# Changing a minibinder against a DUF5110 domain protein

A phenylalanine, with a second one just two positions away, lies in a stretch of strand that is otherwise rich in charged side chains. It belongs to the target, a DUF5110 domain-containing protein from Candidatus Marsarchaeota.

Target: MAKFDGVKGYLLLEIEKSPNEVTLVFRDNRFLFISAEGGEIVLEGDDVEGSEVEGVSETGGQLEVRFKDGKRLVAKSTVGKLQSESIPE

Starting minibinder, 87 residues: SRSPREVAREILPNFPLTSDQRQLIWDLHRILVRNRAAGRLSDDDEREAQALIAELRRSLPPETADEILRKFAESFGALIAQVVARQ

Co-folded model of the target and the binder:
């Protein structure tokens, strides 16, 4: 069972952002929570609301969500690592 | 450590919840977050939060609903008190 299986294939409905936290809200009340351990989070990429997730890749300071239509959203920490949690797993 | 704005992170993974129950919790979370700086709920948000809490209590075992509400109260105590006890 892979960490992000609970959000793969689901439509992204909403992005809620604060300086150090990002919540991605998906269809069927599924979530991807992203937080910075230090500093802030910068979001880069396409306008992705309305697109379905193809996959998620995670490295220490970045998390990339790829969408089935070829769009991408990247969360980057300004100074440190990111943590993430998907609901359901 | 977790942000107070992300109290749903303490709740959503730790209970066996249906999609509808996750909706109730997320909606309550959003109301509480958007009113935190003011330190009180608007009349409309108070009414909506009361309805969400009532439905949560109908949808879940009493002990589970109470535990979820206690977790919200740990981060949003003054706002939860407004909804539960009337101002």
């Amino acid at each position: 069972m892979a960490k992000f299986d609970g959000v793969k294939g689901y439509l992204l409905l909403e992005i809620e952002k604060s300086p150090n936290e990002v919540t991605l809200v998906f269809r069927d009340n599924r979530f991807l929570f992203i937080s910075a351990e230090g500093g802030e989070i910068v979001l880069e990429g396409d306008d992705v609301e309305g697109s379905e997730v193809e996959g998620v890749s995670e490295t220490g300071g970045q998390l990339e969500v790829r969408f089935k239509d070829g769009k991408r959203l990247v969360a980057k920490s300004t100074v440190g690592k990111l943590q993430s949690e998907s609901i359901p797993e | 450590s977790r942000s107070p704005r992300e109290v749903a992170r303490e709740i959503l993974p730790n209970f066996p919840l249906t999609s509808d129950q996750r909706q109730l919790i997320w909606d309550l979370h959003r109301i509480l977050v958007r009113n935190r700086a003011a330190g009180r709920l608007s009349d409309d948000d108070e009414r909506e939060a009361q309805a969400l809490i009532a439905e949560l209590r109908r949808s879940l075992p009493p002990e589970t609903a109470d535990e979820i509400l206690r977790k919200f109260a740990e981060s949003f105590g003054a706002l939860i008190a407004q909804v539960v006890a009337r101002q």

Every structure and outcome here was computed, and none was measured at the bench. Each mutant was made from, and compared with, the best design so far, called the template. Changed residues are the binder's, and their contact partners are the target's.

## S19A and W26Y

Ser19 and Trp26, in helix 2, had no assignable contacts, since the starting design could not be placed reliably. In predicted binding, the advantage went to the template. The mutant found no definite position either, leaving no contacts to explain the difference.

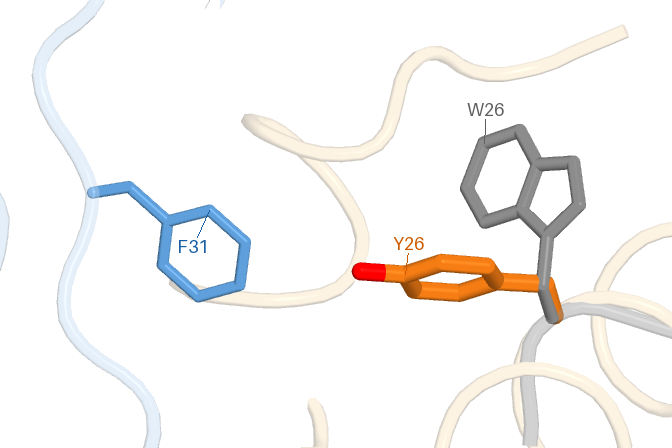
W26Y near the target's Phe31, with the old binder laid onto the new pose (old side chain gray, new orange, target residues blue). Here and below, any dashes link polar atoms that lie close in one sampled model; a bond that most other predictions lack is treated as absent in the text.

## E6L and L12Y

These changes replaced Glu6 and Leu12 in helix 1, whose partners were likewise unknown. Predicted engagement of the target waned. The placement stayed uncertain, and so did the reason.

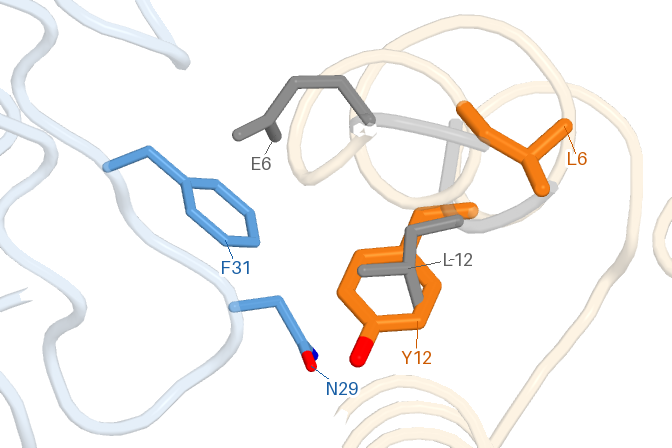
L12Y and E6L with the target's Asn29 and Phe31, the old binder laid onto the new pose.

## R5Q

Arg5, early in helix 1, also had no known partner. In silico, its replacement looked like an upgrade, and this mutant became the template. The binder now docked convincingly, with Gln5 packed against Glu16 and Glu21 and hydrogen-bonded to Ser18 and the Glu16 backbone. A shorter amide that both donates and accepts hydrogen bonds probably fitted these strands better than arginine.

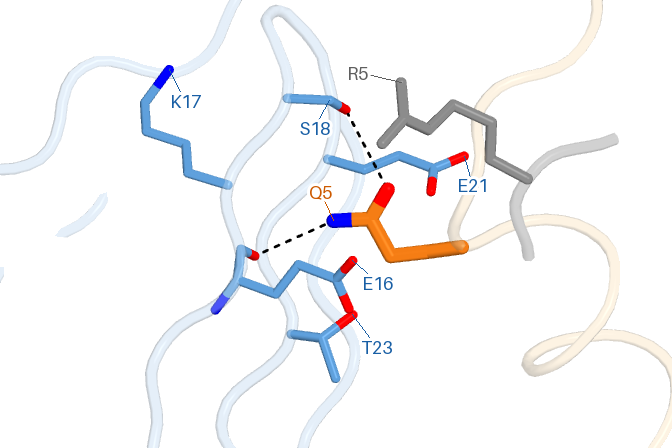
R5Q with the target's Glu16, Lys17, Ser18, Glu21 and Thr23.

## R9I and W26F

Arg9 formed a salt bridge with Glu21 and leaned on Phe33, while Trp26 covered Glu16, Thr23, Val25 and Phe31. The pair was predicted to impair binding severely. No reliable docking remained. Losing the arginine's charge and reach, or the indole's breadth, could have been responsible.

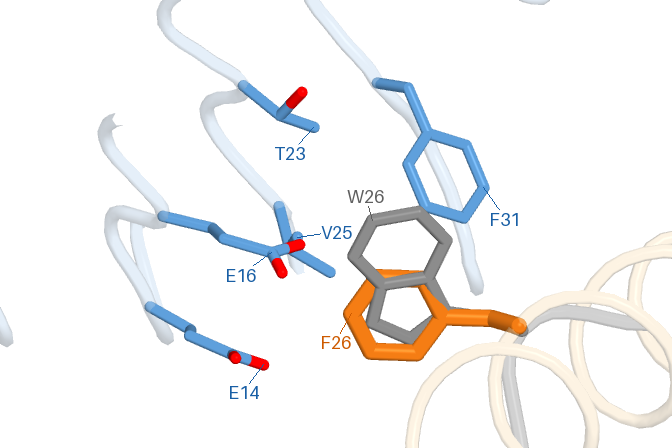
W26F laid onto the earlier pose, with the target's Glu14, Glu16, Thr23, Val25 and Phe31.

## A8L and Q23G

Ala8 only grazed Phe33, and Gln23 packed against and hydrogen-bonded to Asn29. The modelled interaction gained a great deal of strength, and both changes were kept. Leu8 now rested on Phe33, whereas Gly23 hardly reached Asn29. The binder's Gln5 traded Glu16 for Thr23, Phe33 and the Val22 backbone. Better burial of the phenylalanine was a plausible cause, though relief of crowding near Asn29 may have contributed.

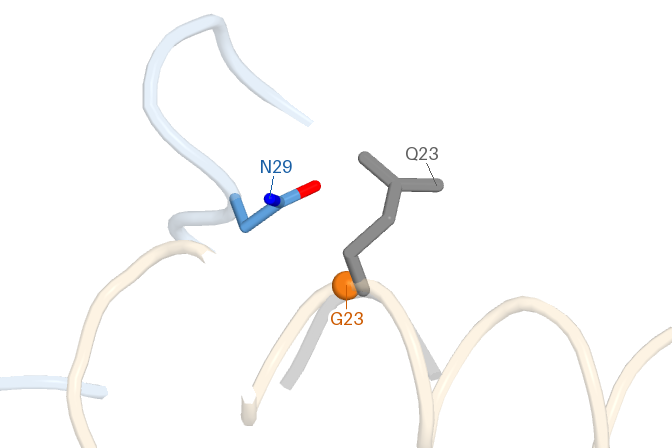
Q23G beside the target's Asn29.

## S3A and S19D

Ser3, in the opening loop, hydrogen-bonded to Glu21. Ser19 bonded to the side chain and backbone of Asp28, and through its own backbone to Asn29. The mutant was predicted to bind far less tightly than the template. Ala3 merely brushed Glu21, and Asp19 kept only the bond to Asn29. Putting a carboxylate beside Asp28 probably caused repulsion, although the lost Ser3 bond could also have mattered.

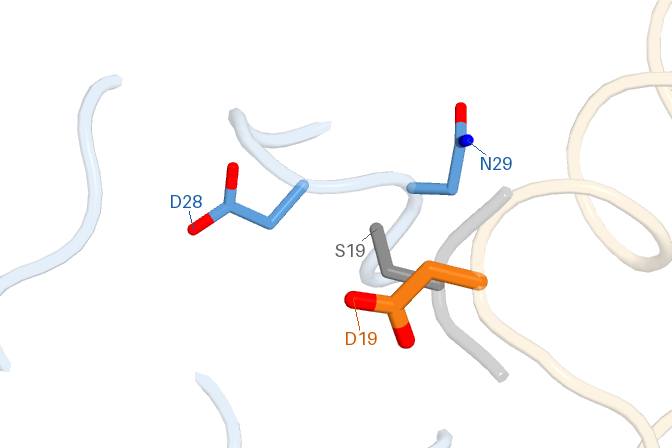
S19D with the target's Asp28 and Asn29.

## S3H and W26F

Here the changes fell on Ser3, bonded to Glu21, and Trp26, lying across Glu16, Thr23, Val25 and Phe31. Predicted binding was roughly a tie, so the template stayed. His3 packed and hydrogen-bonded with Asn20 and Glu21. Phe26 kept all but Glu16, which formed a salt bridge with the binder's Arg30. Unless these gains masked a loss, a smaller ring was adequate, pointing to R9I in the earlier collapse.

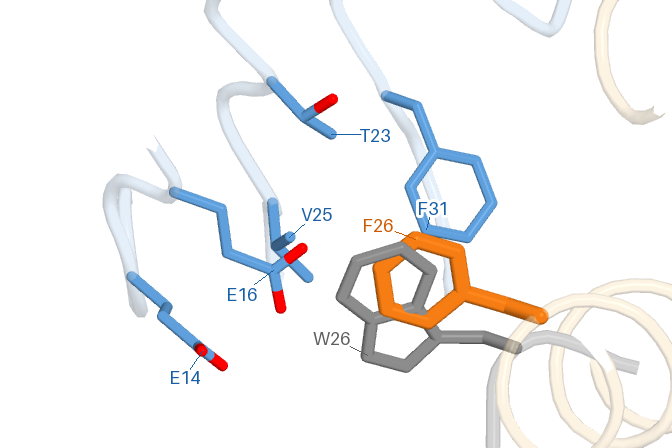
W26F with the target's Glu14, Glu16, Thr23, Val25 and Phe31.

## R9F and R22K

Arg9 rested on Phe33. Arg22 packed against Asn29 and bonded to the backbones of Asp28 and Asn29, despite the like charge of the target's Arg30 nearby. Modelled engagement fell sharply, and the binder lost its defined position. Lysine preserves charge but not the guanidinium's spread of hydrogen-bond donors, which may have mattered, as may the rigid ring at position 9.

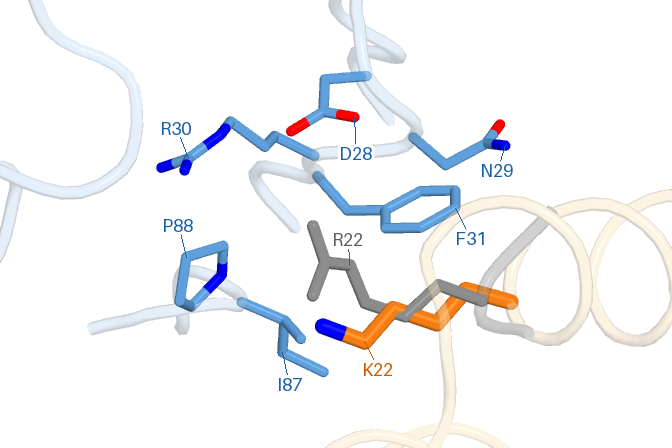
R22K with the target's Asp28, Asn29, Arg30, Phe31, Ile87 and Pro88.

## R9L and L12F

Both old residues touched Phe33, and Leu12 also nestled against Phe31 and Ile87. The computed result was a major downgrade. No dependable pose emerged. Phenylalanine may have overfilled the hydrophobic space that leucine occupied, but Arg9 had been removed too.

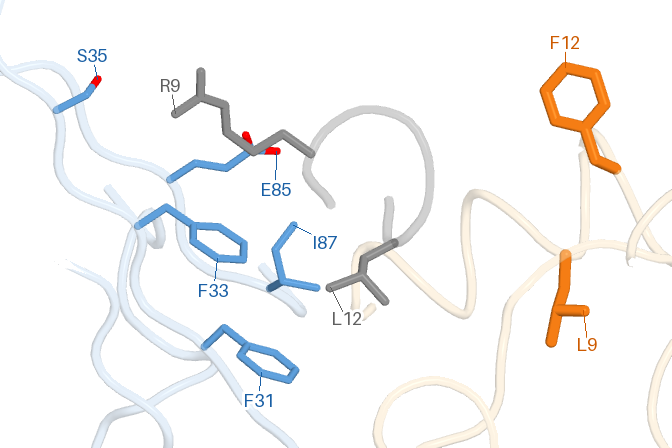
L12F and R9L laid onto the earlier pose, with the target's Phe31, Phe33, Ser35, Glu85 and Ile87.

## R30N

The binder's Arg30, in helix 2, formed a salt bridge with Glu14. Replacing it hardly moved predicted binding, and the change was not kept. The new asparagine only skimmed Glu16, so the bridge apparently contributed little, as is common for ion pairs exposed to water.

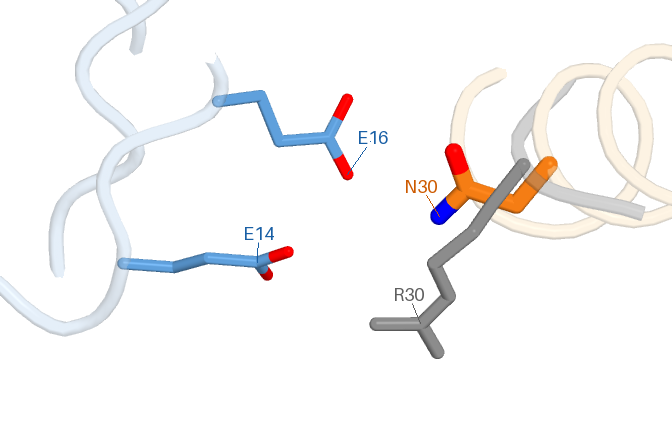
R30N with the target's Glu14 and Glu16.

## Q5L and R22E

Gln5 bonded to Thr23 and the Val22 backbone while touching Glu21 and Phe33. Arg22 held the backbone at Asp28 and Asn29. The modelled interaction lost much of its strength, and the docking became indeterminate. Neither new side chain could donate hydrogen bonds, and glutamate brought negative charge toward Asp28, so either change might have sufficed.

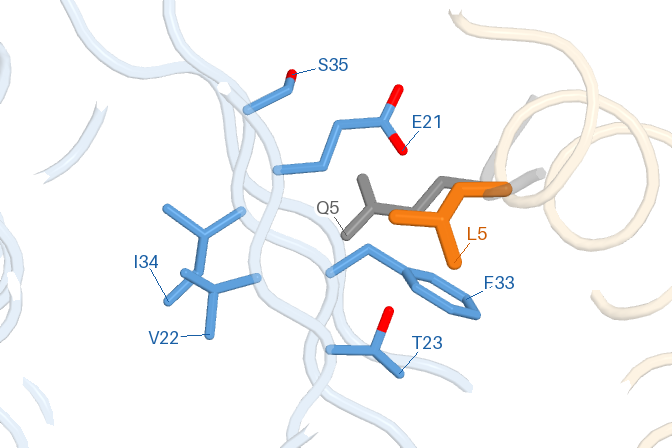
Q5L laid onto the earlier pose, with the target's Glu21, Val22, Thr23, Phe33, Ile34 and Ser35.

## R9H and R22D

These changes removed the arginine lying on Phe33 and the one gripping Asp28 and Asn29. The complex was predicted to be much weaker than the template's. It had no settled geometry. Both replacements probably lacked the necessary reach, and aspartate risked repelling Asp28.

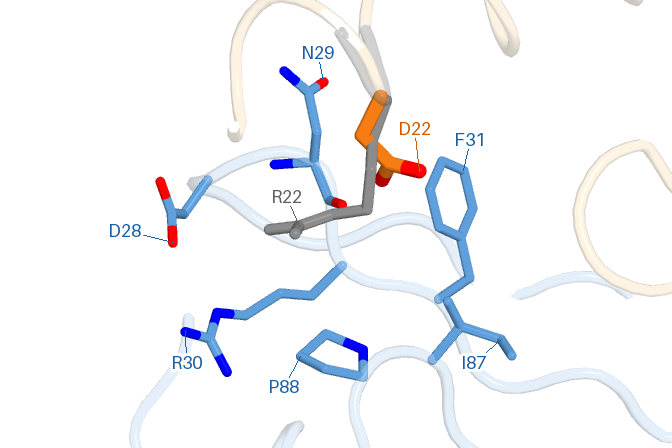
R22D laid onto the earlier pose, with the target's Asp28, Asn29, Arg30, Phe31, Ile87 and Pro88.

## R9Q and L12Y

Arg9 and Leu12 shared Phe33, with the leucine extending to Phe31 and Ile87. The template held a wide advantage in predicted binding. The mutant could not be placed with confidence. Tyrosine may have been too bulky and polar for this patch, and glutamine a poor substitute for the longer, charged arginine.

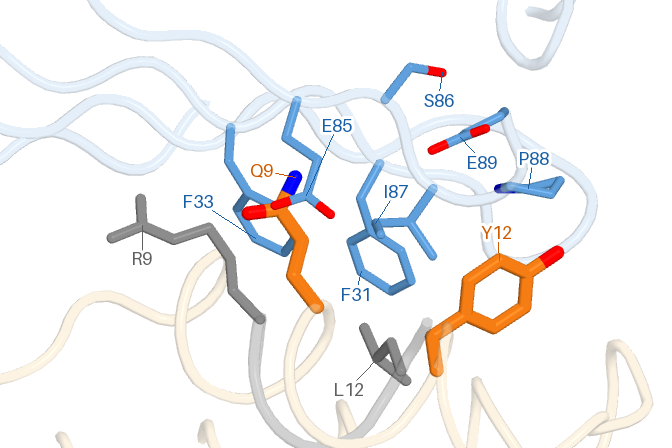
L12Y and R9Q laid onto the earlier pose, with the target's Phe31, Phe33 and Glu85 through Glu89.

## P4N and G23Y

Pro4, at the start of helix 1, had no consistent partner, and Gly23 scarcely met Asn29. Computed engagement dropped steeply. Yet Tyr23 packed on Asn29, the Asn4 backbone bonded to Glu21, and further polar contacts appeared elsewhere. The contacts did not explain the loss, though crowding at position 23 or a less stable helix start were possibilities.

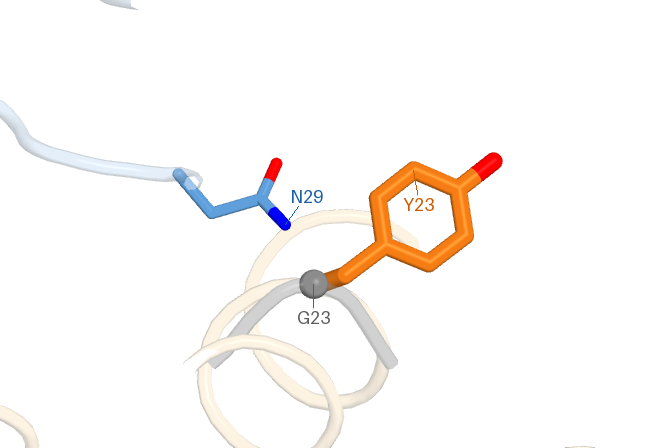
G23Y beside the target's Asn29.

## P13R and A54G

Pro13 lay against Ile87, while Ala54, in helix 3, made no lasting contact. In silico this was a large upgrade, and the mutant became the template. Arg13 packed against Glu85 and formed a salt bridge with it, and Gly54 stayed clear of the target. The binder's Gln5 returned to Glu16 and Ser18, leaving Val22 and Phe33. Reaching Glu85 or freeing helix 1 of a proline may have helped, but neither change was tested alone.

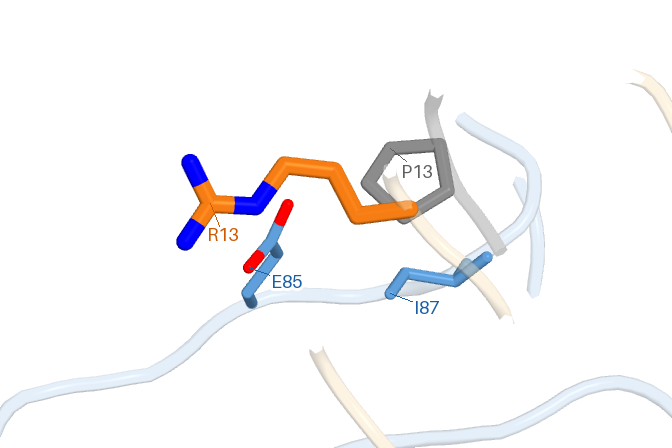
P13R with the target's Glu85 and Ile87.

## S19A

Ser19 was hydrogen-bonded to Asp28 and, through its backbone, to Asn29. Alanine left predicted binding about where it was, and the template stayed. The Asn29 bond survived, but the Asp28 bonds went, as did the salt bridge from the binder's Arg22 to Asp28. The hydroxyl thus seemed dispensable, suggesting that S19D had done harm through added charge, if S3A was not the cause.

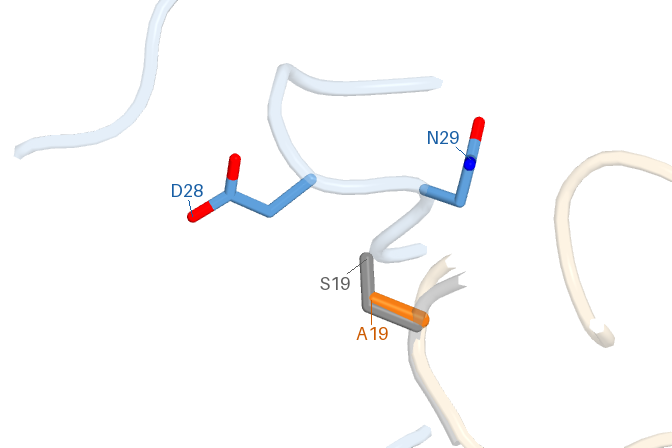
S19A with the target's Asp28 and Asn29.

## E6N and R13Q

Glu6 bonded to Glu21 through its backbone, and Arg13 paired with Glu85. The modelled interaction roughly kept its strength, and neither change was adopted. Asn6 retained the backbone bond and Gln13 hydrogen-bonded to Glu85. The binder's Arg9 also packed against Glu85, while Arg22 lost its bridge to Asp28. A neutral polar residue apparently served at position 13 about as well as a charged one.

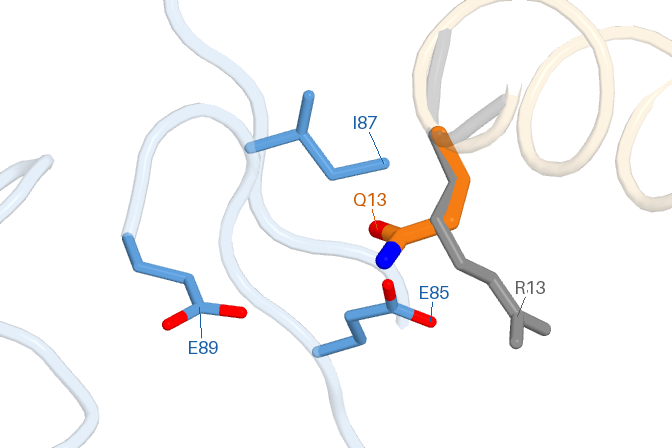
R13Q with the target's Glu85, Ile87 and Glu89.

## Q50N

Gln50, in helix 3, had no steady partner. The mutant was predicted to bind about as tightly as the template and was set aside. Asn50 also stayed off the interface, which probably explained the indifference.

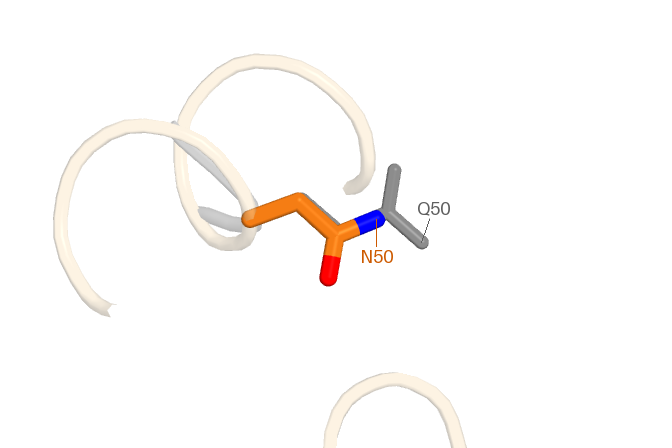
Q50N, with no target residue close enough to be drawn.

## What this target wants from a binder

The best design carried R5Q, A8L, P13R, Q23G and A54G. It docked confidently, and its predicted binding far exceeded that of the start.

Final design: SRSPQEVLREILRNFPLTSDQRGLIWDLHRILVRNRAAGRLSDDDEREAQALIGELRRSLPPETADEILRKFAESFGALIAQVVARQ

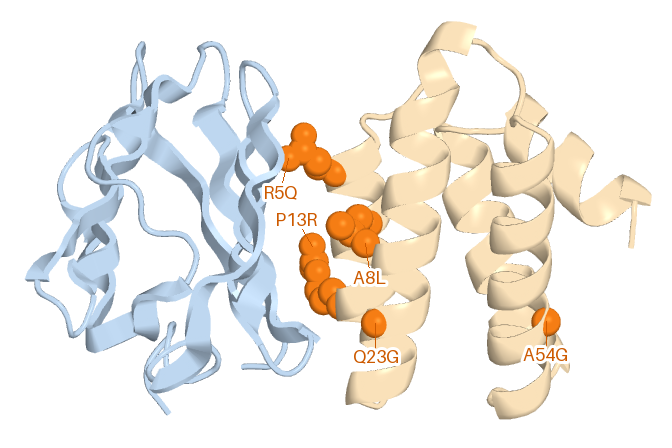
The final complex, target pale blue and binder pale orange, with side chains that differ from the start as orange spheres.

The predictions favored covering the target's Phe31 and Phe33 with helices 1 and 2: leucines at binder positions 8 and 12, and an aromatic ring, tryptophan or perhaps phenylalanine, at 26. Around that core they favored Gln5 bonding to Glu16, Ser18 and Thr23, Arg9 spanning Phe33 and Glu85, and Arg22 holding the backbone at Asp28 and Asn29. Position 13 suited a long polar side chain reaching Glu85, and glycine served well at 23. The Ser19 hydroxyl and the salt bridge from the binder's Arg30 appeared optional.

The models disfavored mutants that replaced Arg9 or Arg22, put aromatic bulk at 12 or 23, removed the amide at 5, or placed an acid near the target's Asp28. All of those changes came in pairs, so each warning remains an inference, with the case for keeping the two arginines the most repeated.